Engineer: The target is the DVU3141 family protein from Desulfovibrionaceae.
Target sequence: MLFNDQVAALPEGSTQYFAESPFGPATIEAGALYLSGLGNECRSARVTQGTMSHRFALCKDEKGAWRFIPSVFESVSR
Starting binder, a minibinder: SPQERAEARLKEEIIAAMQKAIREGKSAGGKLAILKIFREKAQALGSPTNLSLVDILEKNADDDAGAKEIFEFNLQEFKERQ

Modelled complex:
């Protein structure tokens, strides 16, 4: 998945605008790498669209491909 | 609030039911049938976050590993928002 690979390759703390993302046009901030409770390498991220902001994650599967992990809070502006 | 507690209880119910379905090896179709019931409950409660959870789990009904990562990430997000 091109989007997943591009975000996973960003330096921690960097941002990039994506005209075509799973969220539509959006700015993505790459966060920290972490190990999930299931033992998979994951990367935290944040998406911003105008005034709306929420987190998502990417986690490697057994083949090393980055899997998109969505948030249920994508509509919350708190 | 009573609404927030009801939403939290429903979320726990959805996650527990889906974890059980995964443990039992249910098909994607079986999981979608379970999620249809929870969609109705989330609609009746007026819970946007539970409707979003159902939507996400429907999209991942054939990917148990992905569903487990979704449970962990979103449970952690819930804790951090409290």
């Amino acid at each position: 998945m091109l989007f997943n690979d591009q975000v996973a390759a960003l330096p921690e703390g960097s941002t990039q605008y994506f005209a075509e993302s799973p969220f539509g046009p959006a700015t993505i901030e790459a966060g920290a790498l972490y190990l999930s409770g299931l033992g998979n390498e994951c990367r935290s991220a944040r998406v911003t669209q105008g005034t709306m902001s929420h987190r998502f994650a990417l986690c490697k599967d057994e083949k090393g491909a980055w899997r998109f992990i969505p948030s249920v809070f994508e509509s919350v502006s708190r | 609030s009573p609404q927030e507690r009801a939403e939290a209880r429903l979320k726990e119910e959805i996650i527990a039911a889906m974890q059980k379905a995964i443990r039992e090896g249910k098909s994607a179709g079986g999981k979608l049938a379970i999620l249809k019931i929870f969609r109705e409950k989330a609609q009746a409660l007026g819970s946007p976050t539970n409707l979003s959870l159902v939507d996400i789990l429907e999209k991942n009904a054939d990917d148990d590993a992905g569903a487990k990562e979704i449970f962990e990430f979103n449970l952690q997000e819930f804790k951090e928002r409290q």
Every structure and every outcome discussed here is computed; no binding has been measured.

Engineer: The first variant carries N74Y, in the binder's helix 4. How does it do against the starting design?

Analyst: It comes out ahead in the prediction and becomes the running best. In the starting design, N74 hydrogen-bonds to the backbone of the target's P70 and V72 and lies against S71 and V72. Y74 gives up those hydrogen bonds and rests on the target's V72 and F73 instead. A likely reason is that a large aromatic ring suits this nonpolar patch better than a small polar amide. Nearby contacts shift too: the binder's K11 now hydrogen-bonds to the backbone of the target's V72, while E72 loses its hydrogen bond to the backbone of G37.

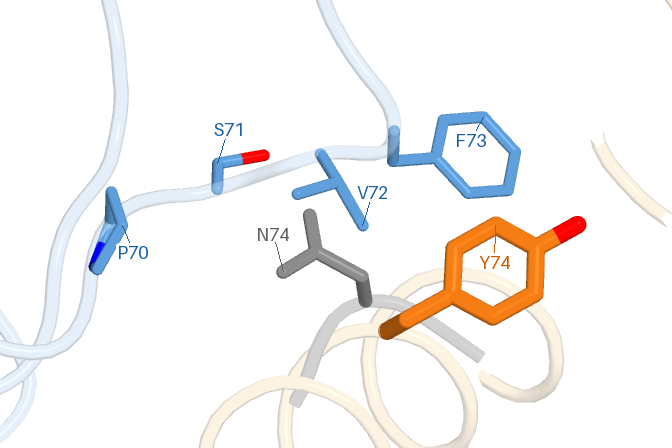
Close-up of N74Y, with the old side chain in gray, the new one in orange and the target's P70, S71, V72 and F73 in blue. Throughout, dashed lines are the polar contacts of just the one model drawn; the discussion ignores those that don't recur across predictions.

Engineer: Next, two mutations together in helix 4: F71L and R81Q. What happens?

Analyst: The variant scores far below the running best, so Y74 stays and these two are dropped. F71 has no steady contact with the target beforehand, whereas R81 lies against the target's F73. With both mutations, the model no longer settles on a trustworthy placement of the binder, so there are no new contacts to read. R81Q removes a positive charge and shortens the side chain, which may matter, but the pair can't be separated here.

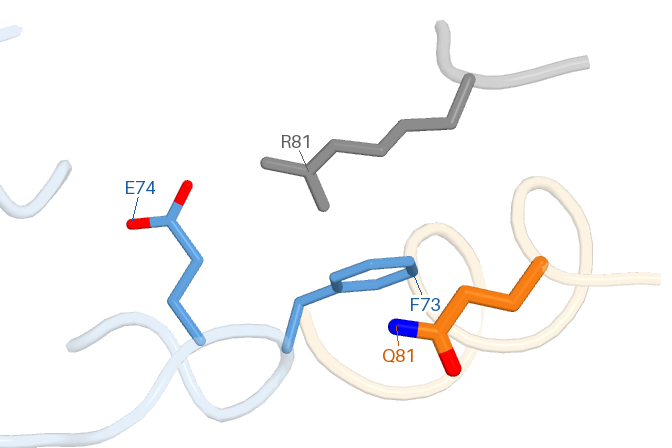
Close-up of R81Q, laid onto the earlier design's pose, near the target's F73 and E74.

Engineer: K11 sits in helix 1 and hydrogen-bonds to the backbone of the target's V72. What about K11R, which keeps the positive charge?

Analyst: K11R is expected to reduce affinity, so K11 stays. R11 still touches the target's V72, but by packing rather than through the hydrogen bond. The binder's I56 also loses its contact with V72. Keeping the charge is evidently not enough; the bulkier arginine may fit less well here.

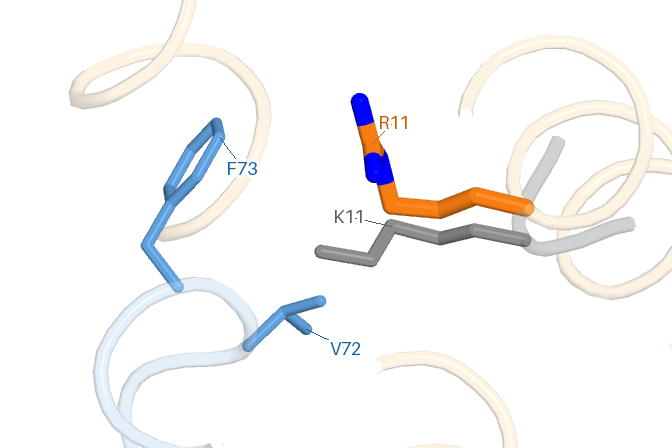
Close-up of K11R beside the target's V72 and F73.

Engineer: Now F73H in helix 4. The binder's F73 touches the target's R55, F56, A57, I69, P70 and S71. Does histidine serve there?

Analyst: It falls far behind in the prediction, and F73 is kept. The modelled complex loses its reliable arrangement, so none of those contacts can be counted on. Histidine is also a ring, but a smaller and more polar one, which probably suits the nonpolar part of this surface less well than phenylalanine.

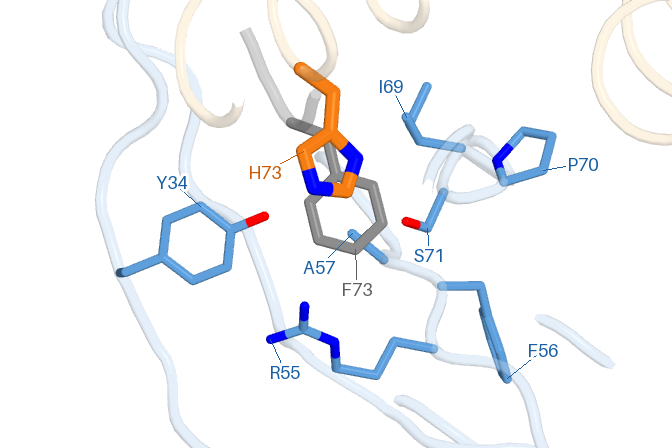
Close-up of F73H, with the target's Y34, R55, F56, A57, I69, P70 and S71.

Engineer: I56L is a subtle swap in helix 3: same atoms, different branching. I56 leans on the target's P70 and V72.

Analyst: Subtle or not, this variant scores far below the running best, and I56 remains. No dependable binding pose comes out of the prediction. Both side chains are nonpolar and equal in size, so the earlier contacts don't explain so large a drop. Side-chain shape is the obvious difference, but that is only a guess.

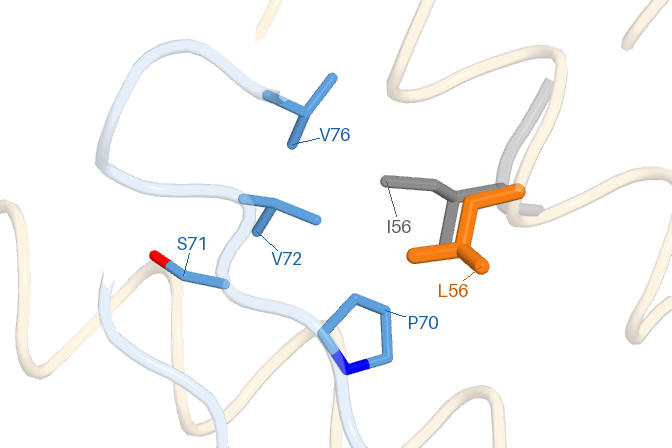
Close-up of I56L, laid onto the earlier design's pose, near the target's P70, S71, V72 and V76.

Engineer: Then a pair: D63E in the loop before helix 4, and G66W in helix 4 itself.

Analyst: Together they are expected to enhance affinity, and both are carried forward. E63 keeps the salt bridge that D63 makes with the target's R67, as its unchanged charge would suggest. The larger change in contacts is at position 66: G66 makes only marginal contact with the target's R67 and I69, while W66 packs against C59, R67 and I69. A big aromatic side chain plausibly covers surface that glycine leaves open. Still, neither mutation is tested alone, so the gain belongs to the pair.

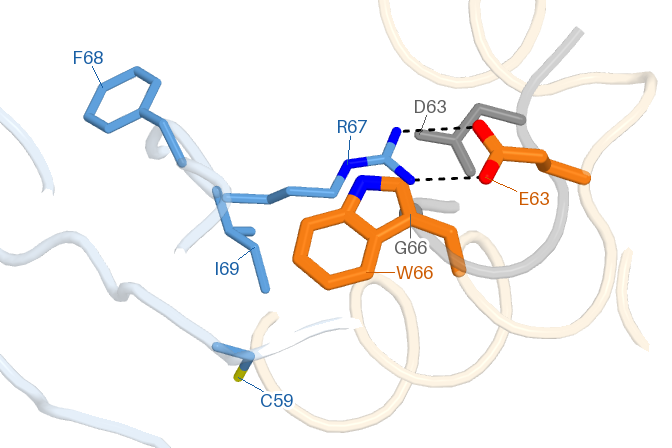
Close-up of G66W and D63E, with the target's C59, R67, F68 and I69.

Engineer: L53 in helix 3 rests on the target's V72. Does L53M change much?

Analyst: It comes out behind in the prediction, so L53 stays. M53 still packs on V72, and the visible losses are elsewhere: Y74 no longer touches the target's I69, and E77 loses its salt bridge with R55. Why a swap at position 53 would disturb those residues isn't clear from the contacts.

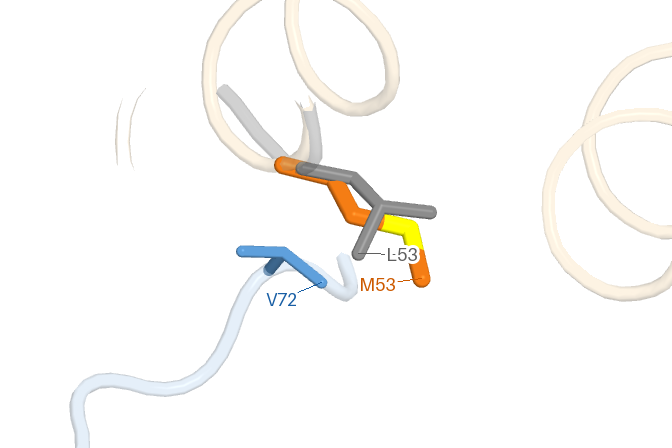
Close-up of L53M beside the target's V72.

Engineer: F78L is in helix 4, where the binder's F78 packs on the target's F73. That trades an aromatic ring for a smaller nonpolar side chain.

Analyst: The variant scores far above the running best and replaces it. L78 keeps the contact with the target's F73, and the only listed loss is packing between the binder's E69 and the target's N40. The contact list therefore doesn't account for a gain this large. One possibility is that the smaller leucine fits better in the space beside F73.

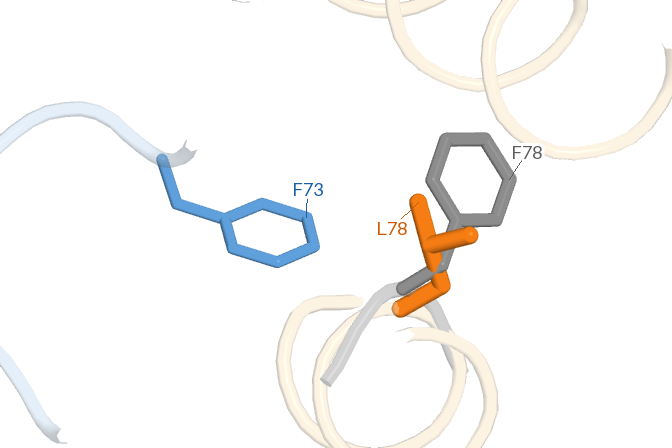
Close-up of F78L beside the target's F73.

Engineer: Back to position 74, now a tyrosine that touches the target's I69, V72 and F73 and hydrogen-bonds to the backbone of P70. What does Y74H do?

Analyst: It is expected to reduce affinity sharply, so Y74 stays. H74 keeps the hydrogen bond to the backbone of P70 and packs on S71 and V72, but loses I69 and F73. K11 also lets go of the target's V72 and F73. The smaller, more polar ring probably covers less of the nonpolar surface, and the surviving hydrogen bond doesn't make up for it.

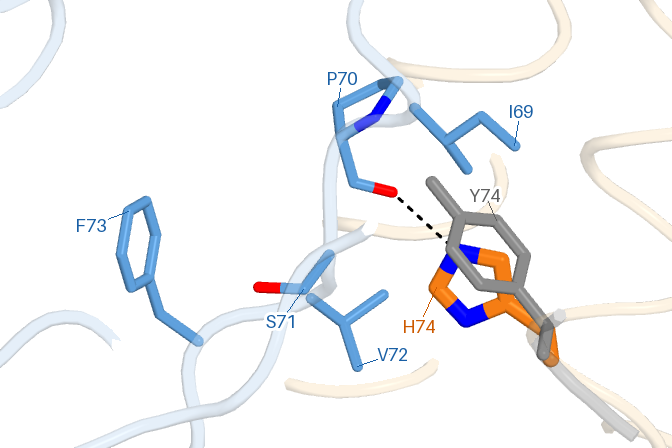
Close-up of Y74H, with the target's I69, P70, S71, V72 and F73.

Engineer: R81 comes up again, this time alone, as R81L. In the running best it packs on the target's F73 and hydrogen-bonds to the backbone of E74.

Analyst: R81L scores below the running best, and the arginine is retained. L81 still packs on F73, but being nonpolar, it can't replace the hydrogen bond to E74's backbone. That loss is a reasonable explanation, though the binder's F73 also loses its contact with the target's R55.

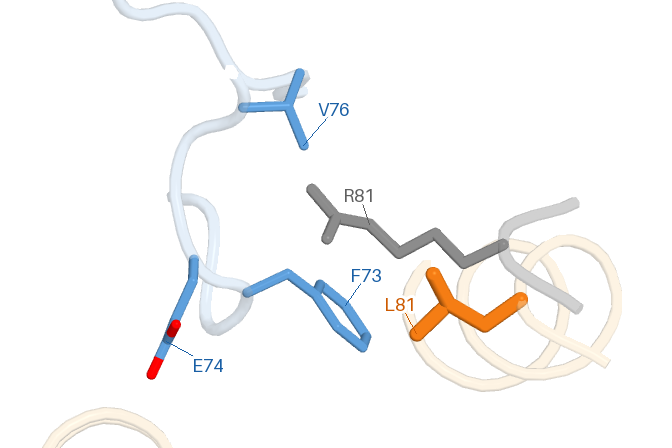
Close-up of R81L, with the target's F73, E74 and V76.

Engineer: E77 in helix 4 forms a salt bridge with the target's R55 and also packs on R55 and F73. What if it is cut back, with E77A?

Analyst: The variant falls far behind, and E77 is kept. The model finds no placement it can trust. Alanine has no charge to pair with R55, which likely contributes.

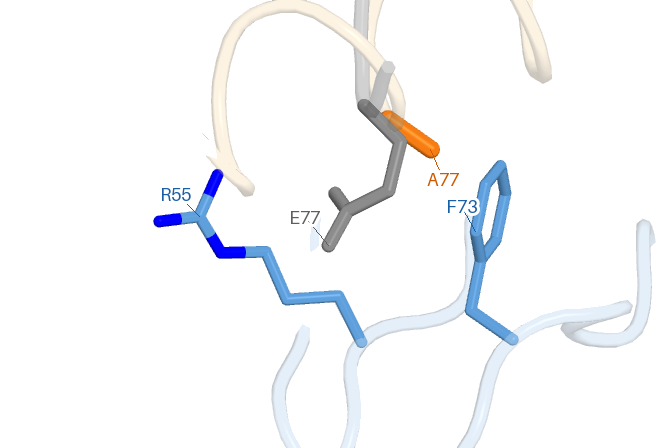
Close-up of E77A, laid onto the earlier design's pose, near the target's R55 and F73.

Engineer: Position 78 now holds leucine. How does L78N compare, being similar in size but polar?

Analyst: Much worse: it scores far below the running best, so L78 stays. N78 still packs on the target's F73, and E69 even regains its contact with N40. The contact survives, then, but its character changes; a polar amide is probably a poor partner for an aromatic ring in this spot.

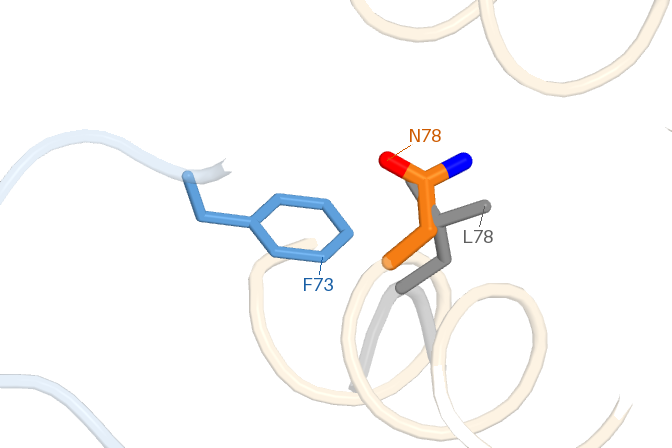
Close-up of L78N beside the target's F73.

Engineer: Two acidic positions in helix 4 change at once: E72K and E77D. E72 packs on the target's S36 and hydrogen-bonds to the backbone of G37.

Analyst: This variant is expected to reduce affinity by a wide margin, and neither mutation is adopted. The predicted complex has no firm geometry left to interpret. E72K reverses a charge, while E77D keeps the charge on a shorter side chain. Either could be at fault, and the result doesn't say which.

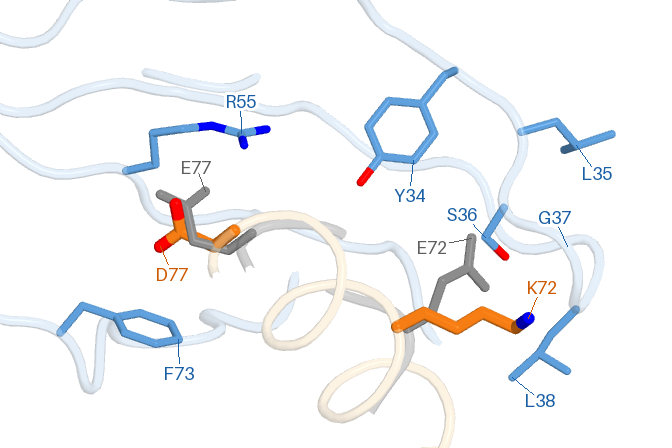
Close-up of E72K and E77D, with the target's Y34, L35, S36, G37, L38, R55 and F73.

Engineer: Another pair, E69D and L78Y. E69 hydrogen-bonds to the target's S36 and N40 and packs on L38.

Analyst: It comes out far behind in the prediction, so E69 and L78 both stay. D69 keeps both hydrogen bonds but loses L38, as a shorter side chain might. Y78 still touches the target's F73, and K11 loses its contact with V72. The damage can't be assigned to one mutation.

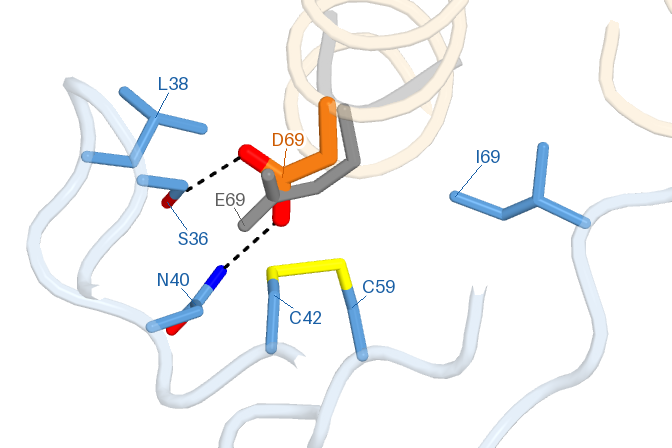
Close-up of E69D, with the target's S36, L38, N40, C42, C59 and I69.

Engineer: And E77G, which removes the side chain at 77 altogether?

Analyst: It scores far below the running best, as alanine does there, and glutamate stays. Again no reliable pose emerges. Glycine can't offer the charge that pairs with the target's R55, and it also tends to loosen helices, so two effects may be mixed.

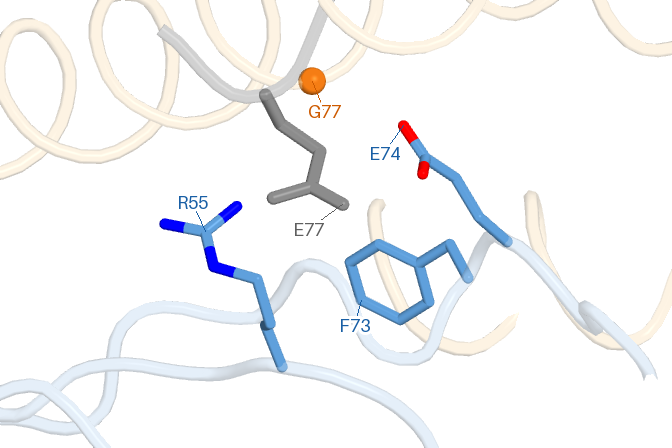
Close-up of E77G, with the target's R55, F73 and E74.

Engineer: E80 also forms a salt bridge with the target's R55. What does E80R do?

Analyst: It is expected to reduce affinity severely, and E80 is kept. The model can't place the binder with confidence. Arginine puts a positive charge where the target already has one, so repulsion is a likely cause.

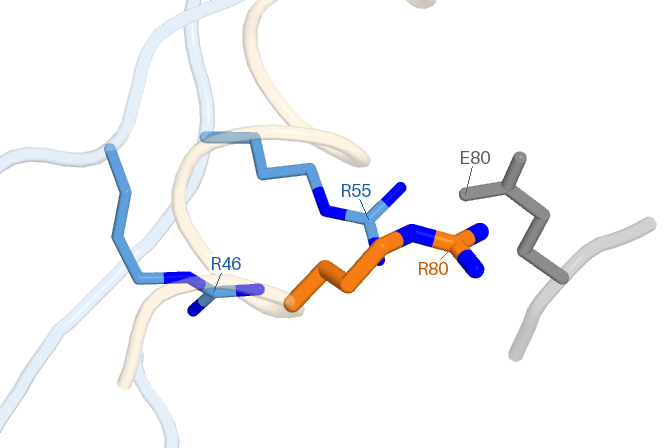
Close-up of E80R, laid onto the earlier design's pose, near the target's R46 and R55.

Engineer: So which design finishes as the best?

Analyst: The one carrying N74Y, D63E, G66W and F78L, which scores far above the starting design.
Final binder: SPQERAEARLKEEIIAAMQKAIREGKSAGGKLAILKIFREKAQALGSPTNLSLVDILEKNADEDAWAKEIFEFYLQELKERQ

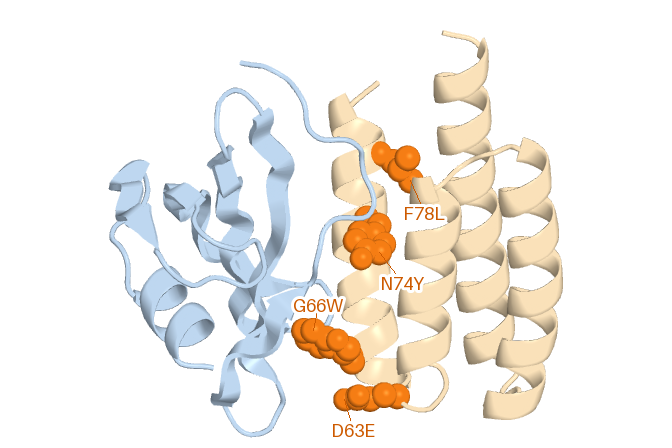
The whole final complex, with the target in pale blue, the binder in pale orange and the side chains that differ from the start as orange spheres.

Engineer: What does this target want from a binder?

Analyst: The predictions favor a helix 4 that combines nonpolar and acidic side chains. Its F73 sits against the target's R55, F56, A57 and I69, and histidine fails there. Position 74 favors a large aromatic: tyrosine comes out ahead of both asparagine and histidine. Position 78 favors leucine over phenylalanine and asparagine; tyrosine also does badly, though only alongside E69D. Tryptophan at 66 looks useful, but its gain is shared with D63E.

Around the target's R55, acidic side chains are favored. E77 tolerates neither alanine nor glycine, and E80 doesn't tolerate arginine. Aspartate at 77 remains unresolved because it is tried only with E72K. An acid at 63 can pair with the target's R67. At 81, arginine is preferred to leucine, probably for its hydrogen bond as well as its packing.

Helices 1 and 3 support this from the side, around the target's P70, V72 and F73. There, K11, L53 and I56 each outscore the one close relative tried, so even conservative swaps deserve caution. The main things to avoid are positive charge facing R55, polar replacements against the nonpolar patch, and the assumption that a surviving contact means surviving affinity: N78 keeps its contact with the target's F73 and is still predicted to be much worse.